The problem at this site is a greasy groove with charged edges. The target is a glutaredoxin from Atlauavirus (the chain shown may be one domain of it), and the surface in question is built mostly from helices. Target A15, V19, L22, A64 and V68 offer small, oily side chains, while K14, K23 and K72 bring positive charge, D21 brings negative charge, and H12, N18 and N24 are polar. A binder has to fill the oily part without leaving the charged rim unanswered.

Every structure here is a model's prediction, and every reported effect rests on how such a model rates the interface; nothing is measured.

Target: MYTLYSKLNCSHCKAIENVFDLKNIPYTKKTLGLDFTKVEFMEQFGRTTFPRVVSNEGVVLGGASETVKILKEQGIL
Starting design, an antibody Fv with chains VH and VL: VH: EVQLVQSGAELKKPGESLKISCKASGYSSDKALNVWVRQMPGEGLEWMGSILQRFDVDRYSLSFEGRVTFSVDKSTTTAYLQWSSLKVSDSAIYYCARQAYDSDDVPTVDPWGQGTLVTVSS VL: DIVMTQSPSSLSASVGDRVTITCRASQSIGDKLNWYQQKPGKAPKVLIYAASKLQSGIPSRFSGSGSGSHFTLTISSLQPEDFATYYCQEFSLSSDHTFGQGTKVEIK

Structure prediction before any mutation:
């Protein structure tokens, strides 16, 4: 359902992965250098940090903290 | 070295509330899950659920959902297990444990607290 | 829902014996299985993680093997301090992290 844009050695990325796993929320993980380049990331999201979470509808939820907040407000968490 | 220190043994009556604690020392626990495990007298280990302290996100085993509440106090690095109304069948040892998620590719549950004996009798 | 079944439920062995304990999962769990030792009156302690990796500080007489749905814990030469109950635990994706029912090892 969600797409997680991540990088190696990223504690915020691991944190949101654990949230999704804990609550059985389906997601696909994409990893910098394996699934996309830094240039592609900047073209899609602008100058920003990891992670970025995108819904199946293409809505950017934000990073780990922003995503958790949104999903709690929606009753999904 | 990381240690989990649990609150002391409890002797309670049915219908009473109870909140037991699990305090982490020697590190910040915001990069780990707190895991709760029940062991009834003479029985094996039962996974009750876990709580991810960083975001206050929890999951309960189906057997325990609605029976107990997990919570955390980030300022004291303390996790809590709480009953609103104890039953005699809640008599057991309750362990807390740490499950790291920040750098390992395979989770481990280490360390464990020493356990809190809860005895509920009329 | 993953069911973890250990065998045997208990065994008696002598110091120096080779002891093998098995754990079976009702579905494939890859290598997402840990082994624990619990002595009477004590908290459990991790021995093996990821099916076969020895935890730091654990004696090399303990080893784990297997993947998928069949796993073994082996104690190559049983010592008096190995009297304990042993548990497996699965870490399957998105499910409860179920323990096996335990195997009690008694020293003759």
């Amino acid at each position: 359902m969600y797409t997680l844009y991540s990088k190696l050695n990223c504690s915020h990325c691991k944190a949101i992965e654990n949230v999704f796993d804990l609550k059985n929320i389906p997601y696909t993980k994409k990893t910098l250098g394996l699934d996309f380049t830094k240039v592609e990331f900047m073209e899609q999201f602008g100058r920003t940090t990891f992670p970025r979470v995108v819904s199946n509808e293409g809505v950017v939820l934000g990073g780990a903290s922003e995503t958790v907040k949104i999903l709690k407000e929606q009753g999904i968490l | 070295e990381v240690q989990l220190v649990q609150s002391g043994a409890e002797l309670k009556k049915p219908g009473e509330s109870l909140k037991i604690s699990c305090k982490a020392s020697g590190y910040s626990s915001d990069k780990a899950l707190n895991v709760w495990v029940r062991q009834m007298p003479g029985e094996g280990l039962e996974w009750m659920g876990s709580i991810l302290q960083r975001f206050d996100v929890d999951r309960y085993s189906l057997s325990f959902e609605g029976r107990v509440t997990f919570s955390v106090d980030k300022s004291t690095t303390t996790a809590y297990l709480q009953w609103s109304s104890l039953k005699v069948s809640d008599s057991a040892i309750y362990y807390c444990a740490r499950q790291a998620y920040d750098s390992d590719d395979v989770p481990t549950v280490d360390p464990w607290g020493q356990g809190t004996l809860v005895t509920v009798s009329s | 829902d993953i069911v973890m079944t250990q065998s045997p439920s208990s065994l008696s062995a002598s110091v120096g014996d080779r002891v093998t304990i098995t754990c079976r999962a009702s579905q494939s769990i890859g290598d997402k299985l840990n082994w624990y030792q619990q002595k009477p009156g004590k908290a459990p302690k991790v021995l093996i993680y990821a099916a076969s990796k020895l935890q730091s500080g654990i004696p090399s007489r303990f080893s784990g093997s297997g993947s998928g749905s069949h796993f073994t814990l082996t104690i190559s030469s049983l010592q008096p301090e190995d009297f304990a109950t042993y548990y497996c635990q699965e870490f399957s994706l998105s499910s409860d992290h179920t323990f096996g029912q335990g195997t009690k090892v008694e020293i003759k």

Residues are numbered straight along each chain, not by an antibody scheme. In the starting model, CDR-H2 does most of the work. VH F55 lies over target A15, V19, A64, S65 and V68, and its backbone hydrogen-bonds to K72. VH V57 covers V19 and K23, VH D58 pairs with K23, and the VH R59 side chain hydrogen-bonds to the backbone of L22. VH R54 reaches H12, VH L52 rests on N18, VH L33 (CDR-H1) meets L22, and VH Y101 (CDR-H3) sits against K14 and N18. This is the first working design.

Round 1 makes two replacements in CDR-H2, VH R54H/F55Y. With both in place, the target is predicted to be engaged about as well as by the working design, which stays unchanged. R54 gives up its hydrogen bond to target H12, and H54 finds no steady partner. Y55 keeps every contact F55 had, including the backbone hydrogen bond to K72. Tyrosine is still a flat aromatic of similar size, which probably explains why it fits the same oily patch.

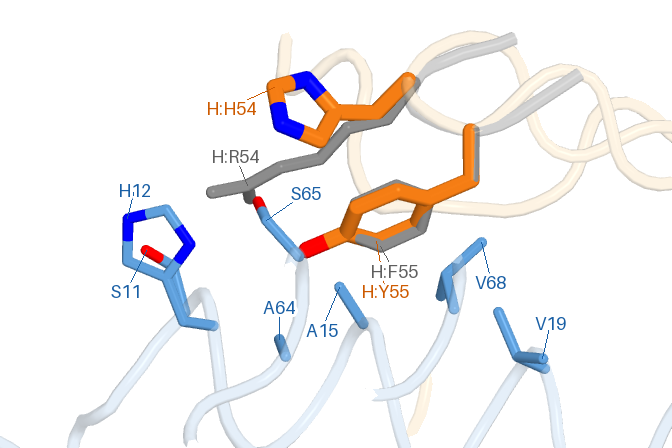
VH R54H and F55Y near target H12, A15, V19, A64, S65 and V68, with the old side chains gray, the new ones orange and the target's residues blue. Dashes in these pictures mark polar contacts in a single prediction; the description keeps to bonds found in a majority of the models.

Round 2 pairs a CDR-H2 replacement with one in CDR-L3, VH D56E/VL S94R. For this binder, the pair is predicted to help binding by a large margin, and it becomes the working design. E56 stays where D56 was, only grazing target K72. At VL 94, serine has just a slight contact with N24; arginine packs against D21 and N24, forms a salt bridge with D21, and hydrogen-bonds to N24 and to the backbone of I25. A positive charge facing D21 is the likeliest source of the gain, though the two replacements are not tested apart.

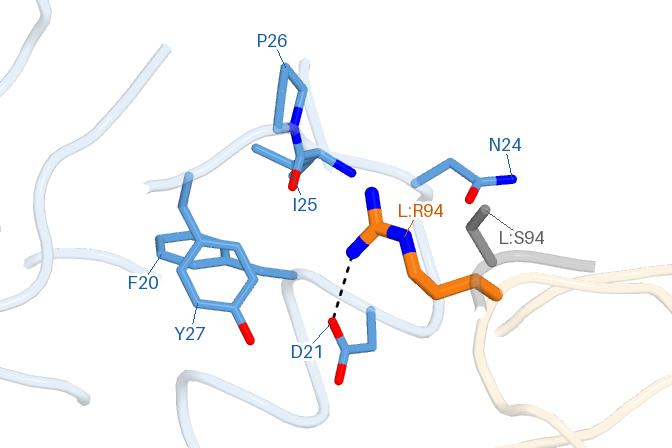
VL S94R near target D21, N24 and I25.

Round 3 tries VH R54S/D58V, both in CDR-H2. Log: VH R54S/D58V vs the working design -> much worse, as predicted affinity goes; not carried forward. S54 loses the hydrogen bond to target H12 and the packing on A15. V58 keeps the backbone hydrogen bond to K23 but no longer has an acidic side chain. VL L93 also loses its packing on N18 and D21. Removing a negative charge beside K23 may be part of the cost, but the pair leaves this open.

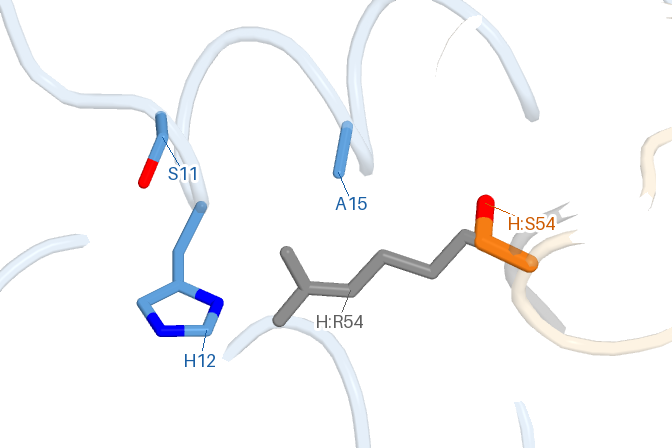
VH R54S near target S11, H12 and A15.

Round 4 makes the replacements VH L33F in CDR-H1 and VH V57G in CDR-H2. Regarding the target, the L33F/V57G variant is predicted to be a far worse binder than the working design, which stands. L33 had packed on target L22, and V57 on V19 and K23. The model no longer places the variant with any confidence, so there are no new contacts to read. Glycine has no side chain to cover V19, a plausible weakness, but L33F could be equally to blame.

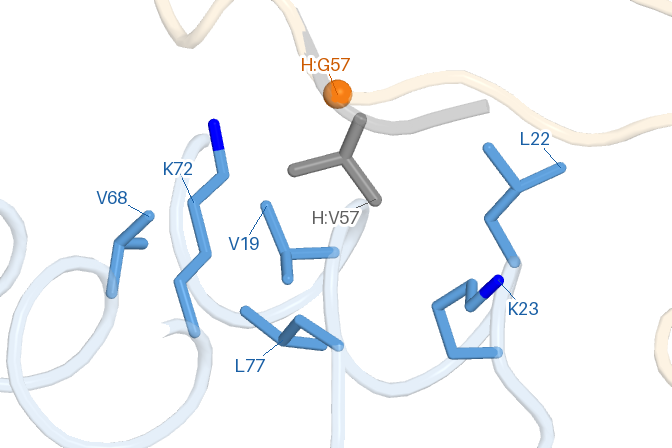
VH V57G, laid onto the earlier design's pose, near target V19, L22 and K23.

Round 5 combines VH R54S with VL L93Q in CDR-L3. Predicted affinity for the R54S/L93Q variant goes down sharply, and the working design is kept. L93 had nestled against target N18, D21 and L22; Q93 holds none of them steadily. The whole pose shifts, VL R94 loses its salt bridge with D21, and VH L52 comes away from L22. Swapping an oily side chain for a polar amide probably weakens this corner, although R54S is present here too.

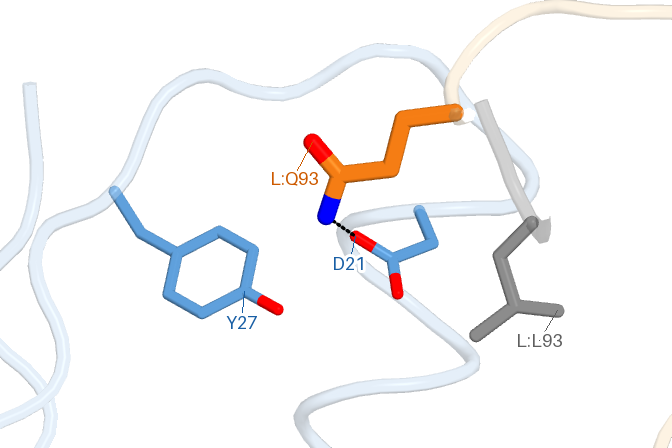
VL L93Q near target D21 and Y27, with the old binder laid onto the new pose.

Round 6 replaces one residue in CDR-H2 and one in CDR-L3, VH L52I/VL H97Q. The takeaway for this pair: binding is predicted to improve, and the variant becomes the working design. I52 packs on the same target residues as L52, namely N18, V19 and L22, and VL 97 has no steady contact before or after. Elsewhere, VH F55 settles back onto A15 and V19, while VL R94 drops its hydrogen bond to N24. The fuller cover from F55 may contribute, but the replaced residues' own contacts do not explain the gain.

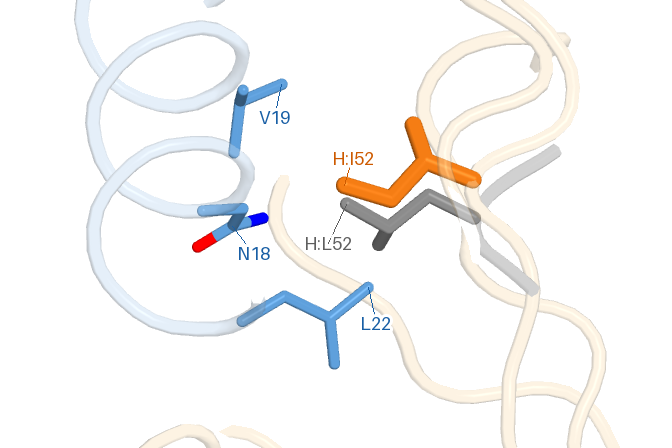
VH L52I near target N18, V19 and L22.

Round 7 returns to CDR-H2 with VH S50G/F55L. With these in place, the target is predicted to be engaged less well than by the working design, which remains. S50 had only brushed target L22, and G50 does not touch it. L55 still packs on A15, V19, A64 and V68 and adds I16, but it loses S65 and the backbone hydrogen bond to K72. Leucine is smaller than phenylalanine and has no aromatic ring, so it probably fills the patch less completely.

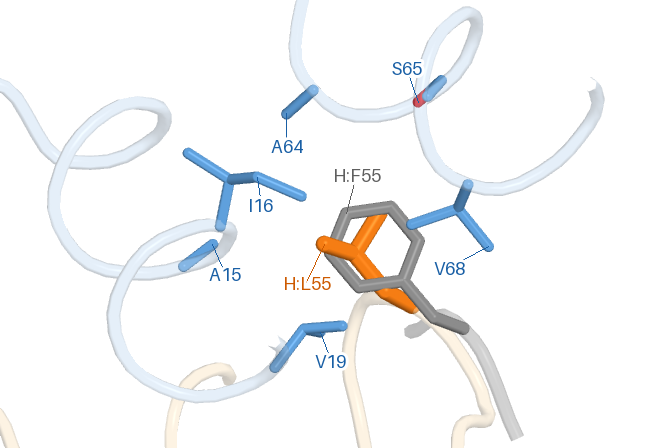
VH F55L near target A15, I16, V19, A64, S65 and V68.

Round 8 makes the replacements VH S50V/R59L, again in CDR-H2. For this binder, the pair is predicted to hinder binding badly, and it is dropped. V50 gains packing on target L22, but VH L33 loses its own. L59 still packs on L22, yet it cannot make the hydrogen bond that the R59 side chain gives to the L22 backbone. That lost polar link is a reasonable suspect, with S50V not excluded.

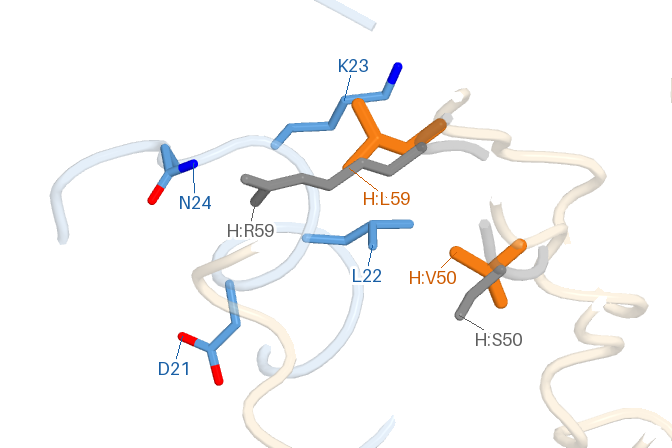
VH R59L and S50V near target D21, L22, K23 and N24.

Round 9 carries three replacements, VH F55P/D58Y and VL L93W. Log: VH F55P/D58Y/VL L93W vs the working design -> far worse, by prediction; the working design stays. Before, F55 covers the oily patch, D58 holds target K23 through its backbone, and L93 packs on N18, D21 and L22. Afterwards the model has no trustworthy placement for any of the three. Proline is a poor stand-in for a large aromatic, but nothing here separates its effect from the other two.

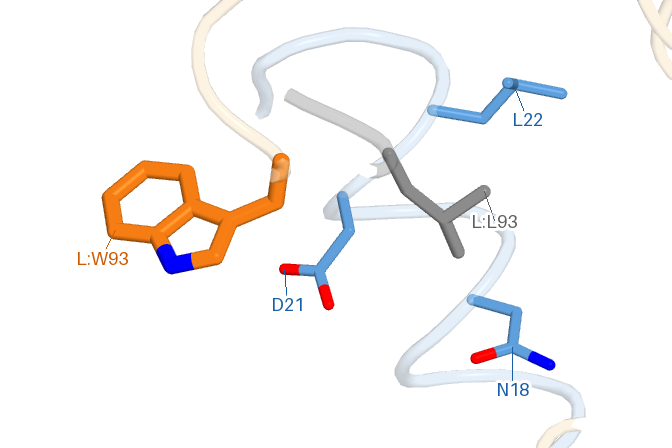
VL L93W, laid onto the earlier design's pose, near target N18, D21 and L22.

Round 10 also makes three replacements, VH R54E/Y101L and VL R94K. Regarding the target, this variant is predicted to be a better binder than the working design, and it takes that place. E54 only skims target H12 and A15, without R54's hydrogen bond. L101 gives up K14 but keeps its packing on N18 and adds a backbone hydrogen bond there. K94 still packs on D21, while the salt bridge and the hydrogen bond to the I25 backbone disappear. Lysine at least keeps a positive charge near D21; beyond that, the contacts do not account for the improvement.

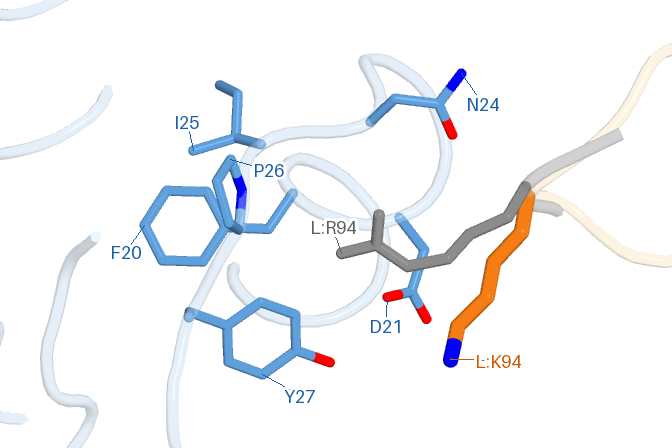
VL R94K near target D21, N24 and I25.

Round 11 tries VH D58W with VL K94L. Predicted affinity for the D58W/K94L variant goes down, and the working design is retained. W58 keeps the backbone hydrogen bond to target K23. L94 still packs on D21 and gains a backbone hydrogen bond to N24, while VH L101 loses its packing on N18. Both replacements remove a charge opposite to that of the nearby target residue, which may matter more than the contacts that survive.

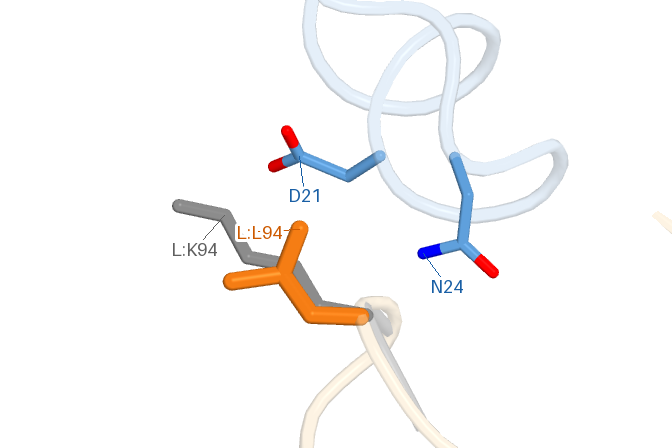
VL K94L near target D21 and N24.

Round 12 pairs VH F55I in CDR-H2 with VH S103D in CDR-H3. The takeaway for F55I/S103D: binding is predicted to deteriorate severely, so the working design holds. I55 keeps target V19, V68 and the backbone hydrogen bond to K72, but loses A15, A64 and S65. D103 lies no closer to K14 than S103 did. The smaller, non-aromatic side chain at 55 probably leaves part of the patch uncovered.

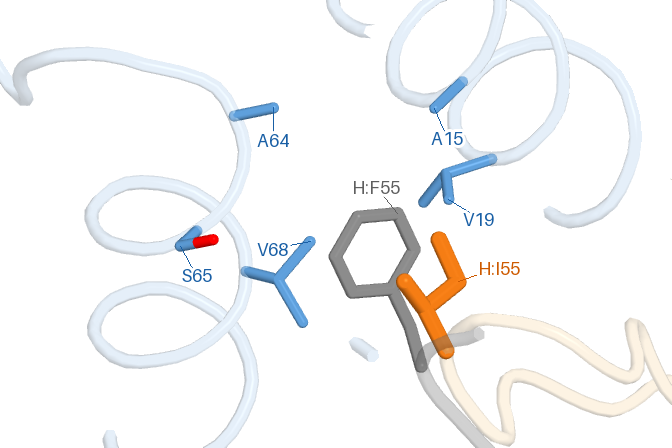
VH F55I near target A15, V19, A64, S65 and V68.

Round 13 stays in CDR-H3 with VH S103E/D104V. With both in place, the target is predicted to be engaged about as well as before, and the working design is unchanged. V104 loses the salt bridge that D104 makes with target K14. E103, like S103, has only a light contact with K14. E103 may offset the loss by keeping a negative charge in the area, or the salt bridge may simply be worth little.

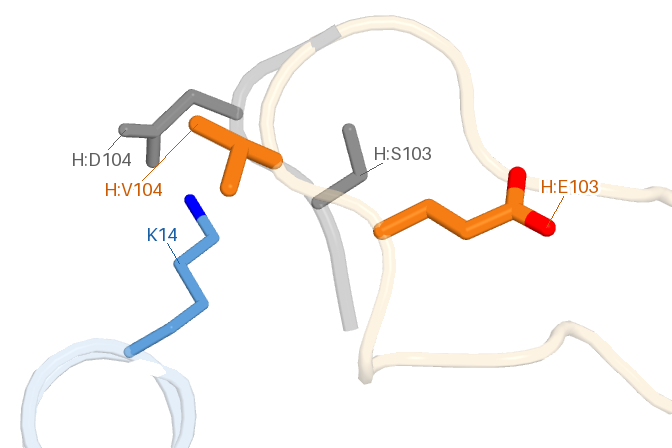
VH S103E and D104V near target K14.

Round 14 makes the replacements VH R59Y and VL K94R. For this binder, the pair is predicted to hinder binding, and it is set aside. R94 recovers the salt bridge with target D21 and the hydrogen bond to the I25 backbone. Y59 still packs on L22 but loses R59's hydrogen bond to the L22 backbone. That loss probably outweighs what R94 recovers, though the two are tested only together.

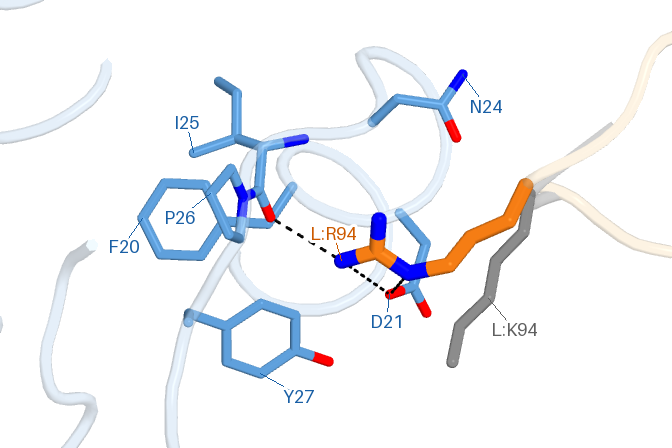
VL K94R near target D21, N24 and I25.

Round 15 replaces three contact residues, VH L33P/F55N and VL L93N. Log: VH L33P/F55N/VL L93N vs the working design -> far worse, again a prediction; nothing is carried forward. L33 had a light touch on target L22, F55 covered the oily patch, and L93 packed on N18, D21 and L22. No reliable pose remains. Asparagine is small and polar, ill suited to replacing oily side chains at 55 and 93, but the three effects cannot be divided.

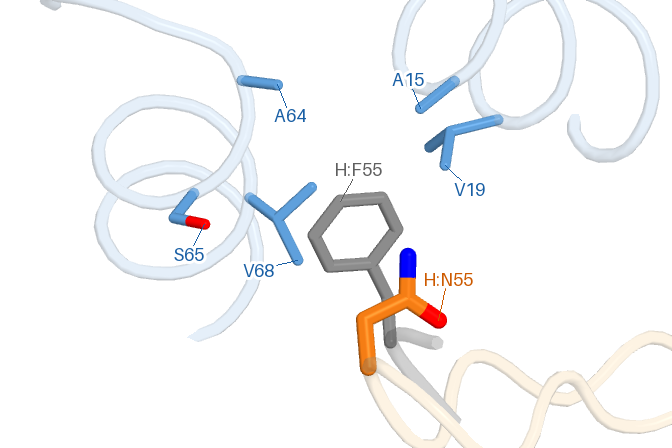
VH F55N, laid onto the earlier design's pose, near target A15, V19, A64, S65 and V68.

The best design is therefore the one from round 10, predicted to bind far better than the start. It differs by VH L52I, R54E, D56E and Y101L, and by VL S94K and H97Q.

Final design: VH: EVQLVQSGAELKKPGESLKISCKASGYSSDKALNVWVRQMPGEGLEWMGSIIQEFEVDRYSLSFEGRVTFSVDKSTTTAYLQWSSLKVSDSAIYYCARQALDSDDVPTVDPWGQGTLVTVSS VL: DIVMTQSPSSLSASVGDRVTITCRASQSIGDKLNWYQQKPGKAPKVLIYAASKLQSGIPSRFSGSGSGSHFTLTISSLQPEDFATYYCQEFSLKSDQTFGQGTKVEIK

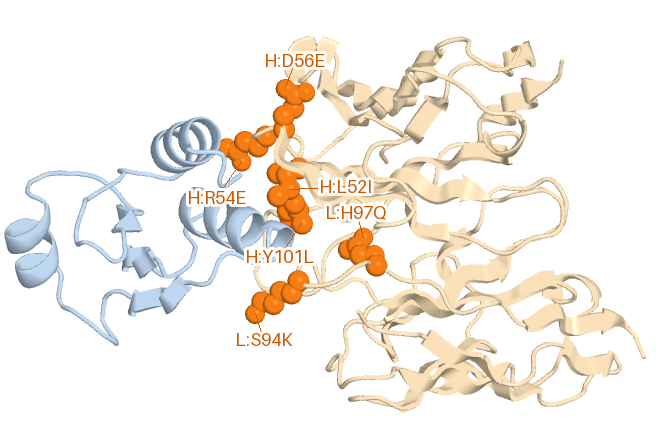
The whole final complex, with the target pale blue, the binder pale orange and the side chains that differ from the start as orange spheres.

What this target seems to want, as far as the predictions go, is a large aromatic at VH 55 over A15, V19, A64, S65 and V68. Phenylalanine serves, tyrosine looks equivalent, and leucine, isoleucine, proline and asparagine all appear in variants that fall. The predictions also favor arginine at VH 59, where its side chain can hydrogen-bond to the L22 backbone; leucine and tyrosine both come with losses. Aspartate at VH 58, beside K23, is best kept, since valine, tyrosine and tryptophan all coincide with declines. At VL 93, leucine suits the corner formed by N18, D21 and L22, and glutamine, asparagine and tryptophan are best avoided. VL 94 favors a positive charge facing D21: arginine and lysine each appear in an improved design, leucine in a weaker one. Leucine or isoleucine works at VH 52. Keeping leucine at VH 33 and valine at VH 57 is prudent, on thinner evidence. VH 54 looks more forgiving, accepting histidine or glutamate, though serine there appears only in losing pairs. Nearly all of these lessons come from replacements made together, so they are leads for single-residue tests, not settled rules.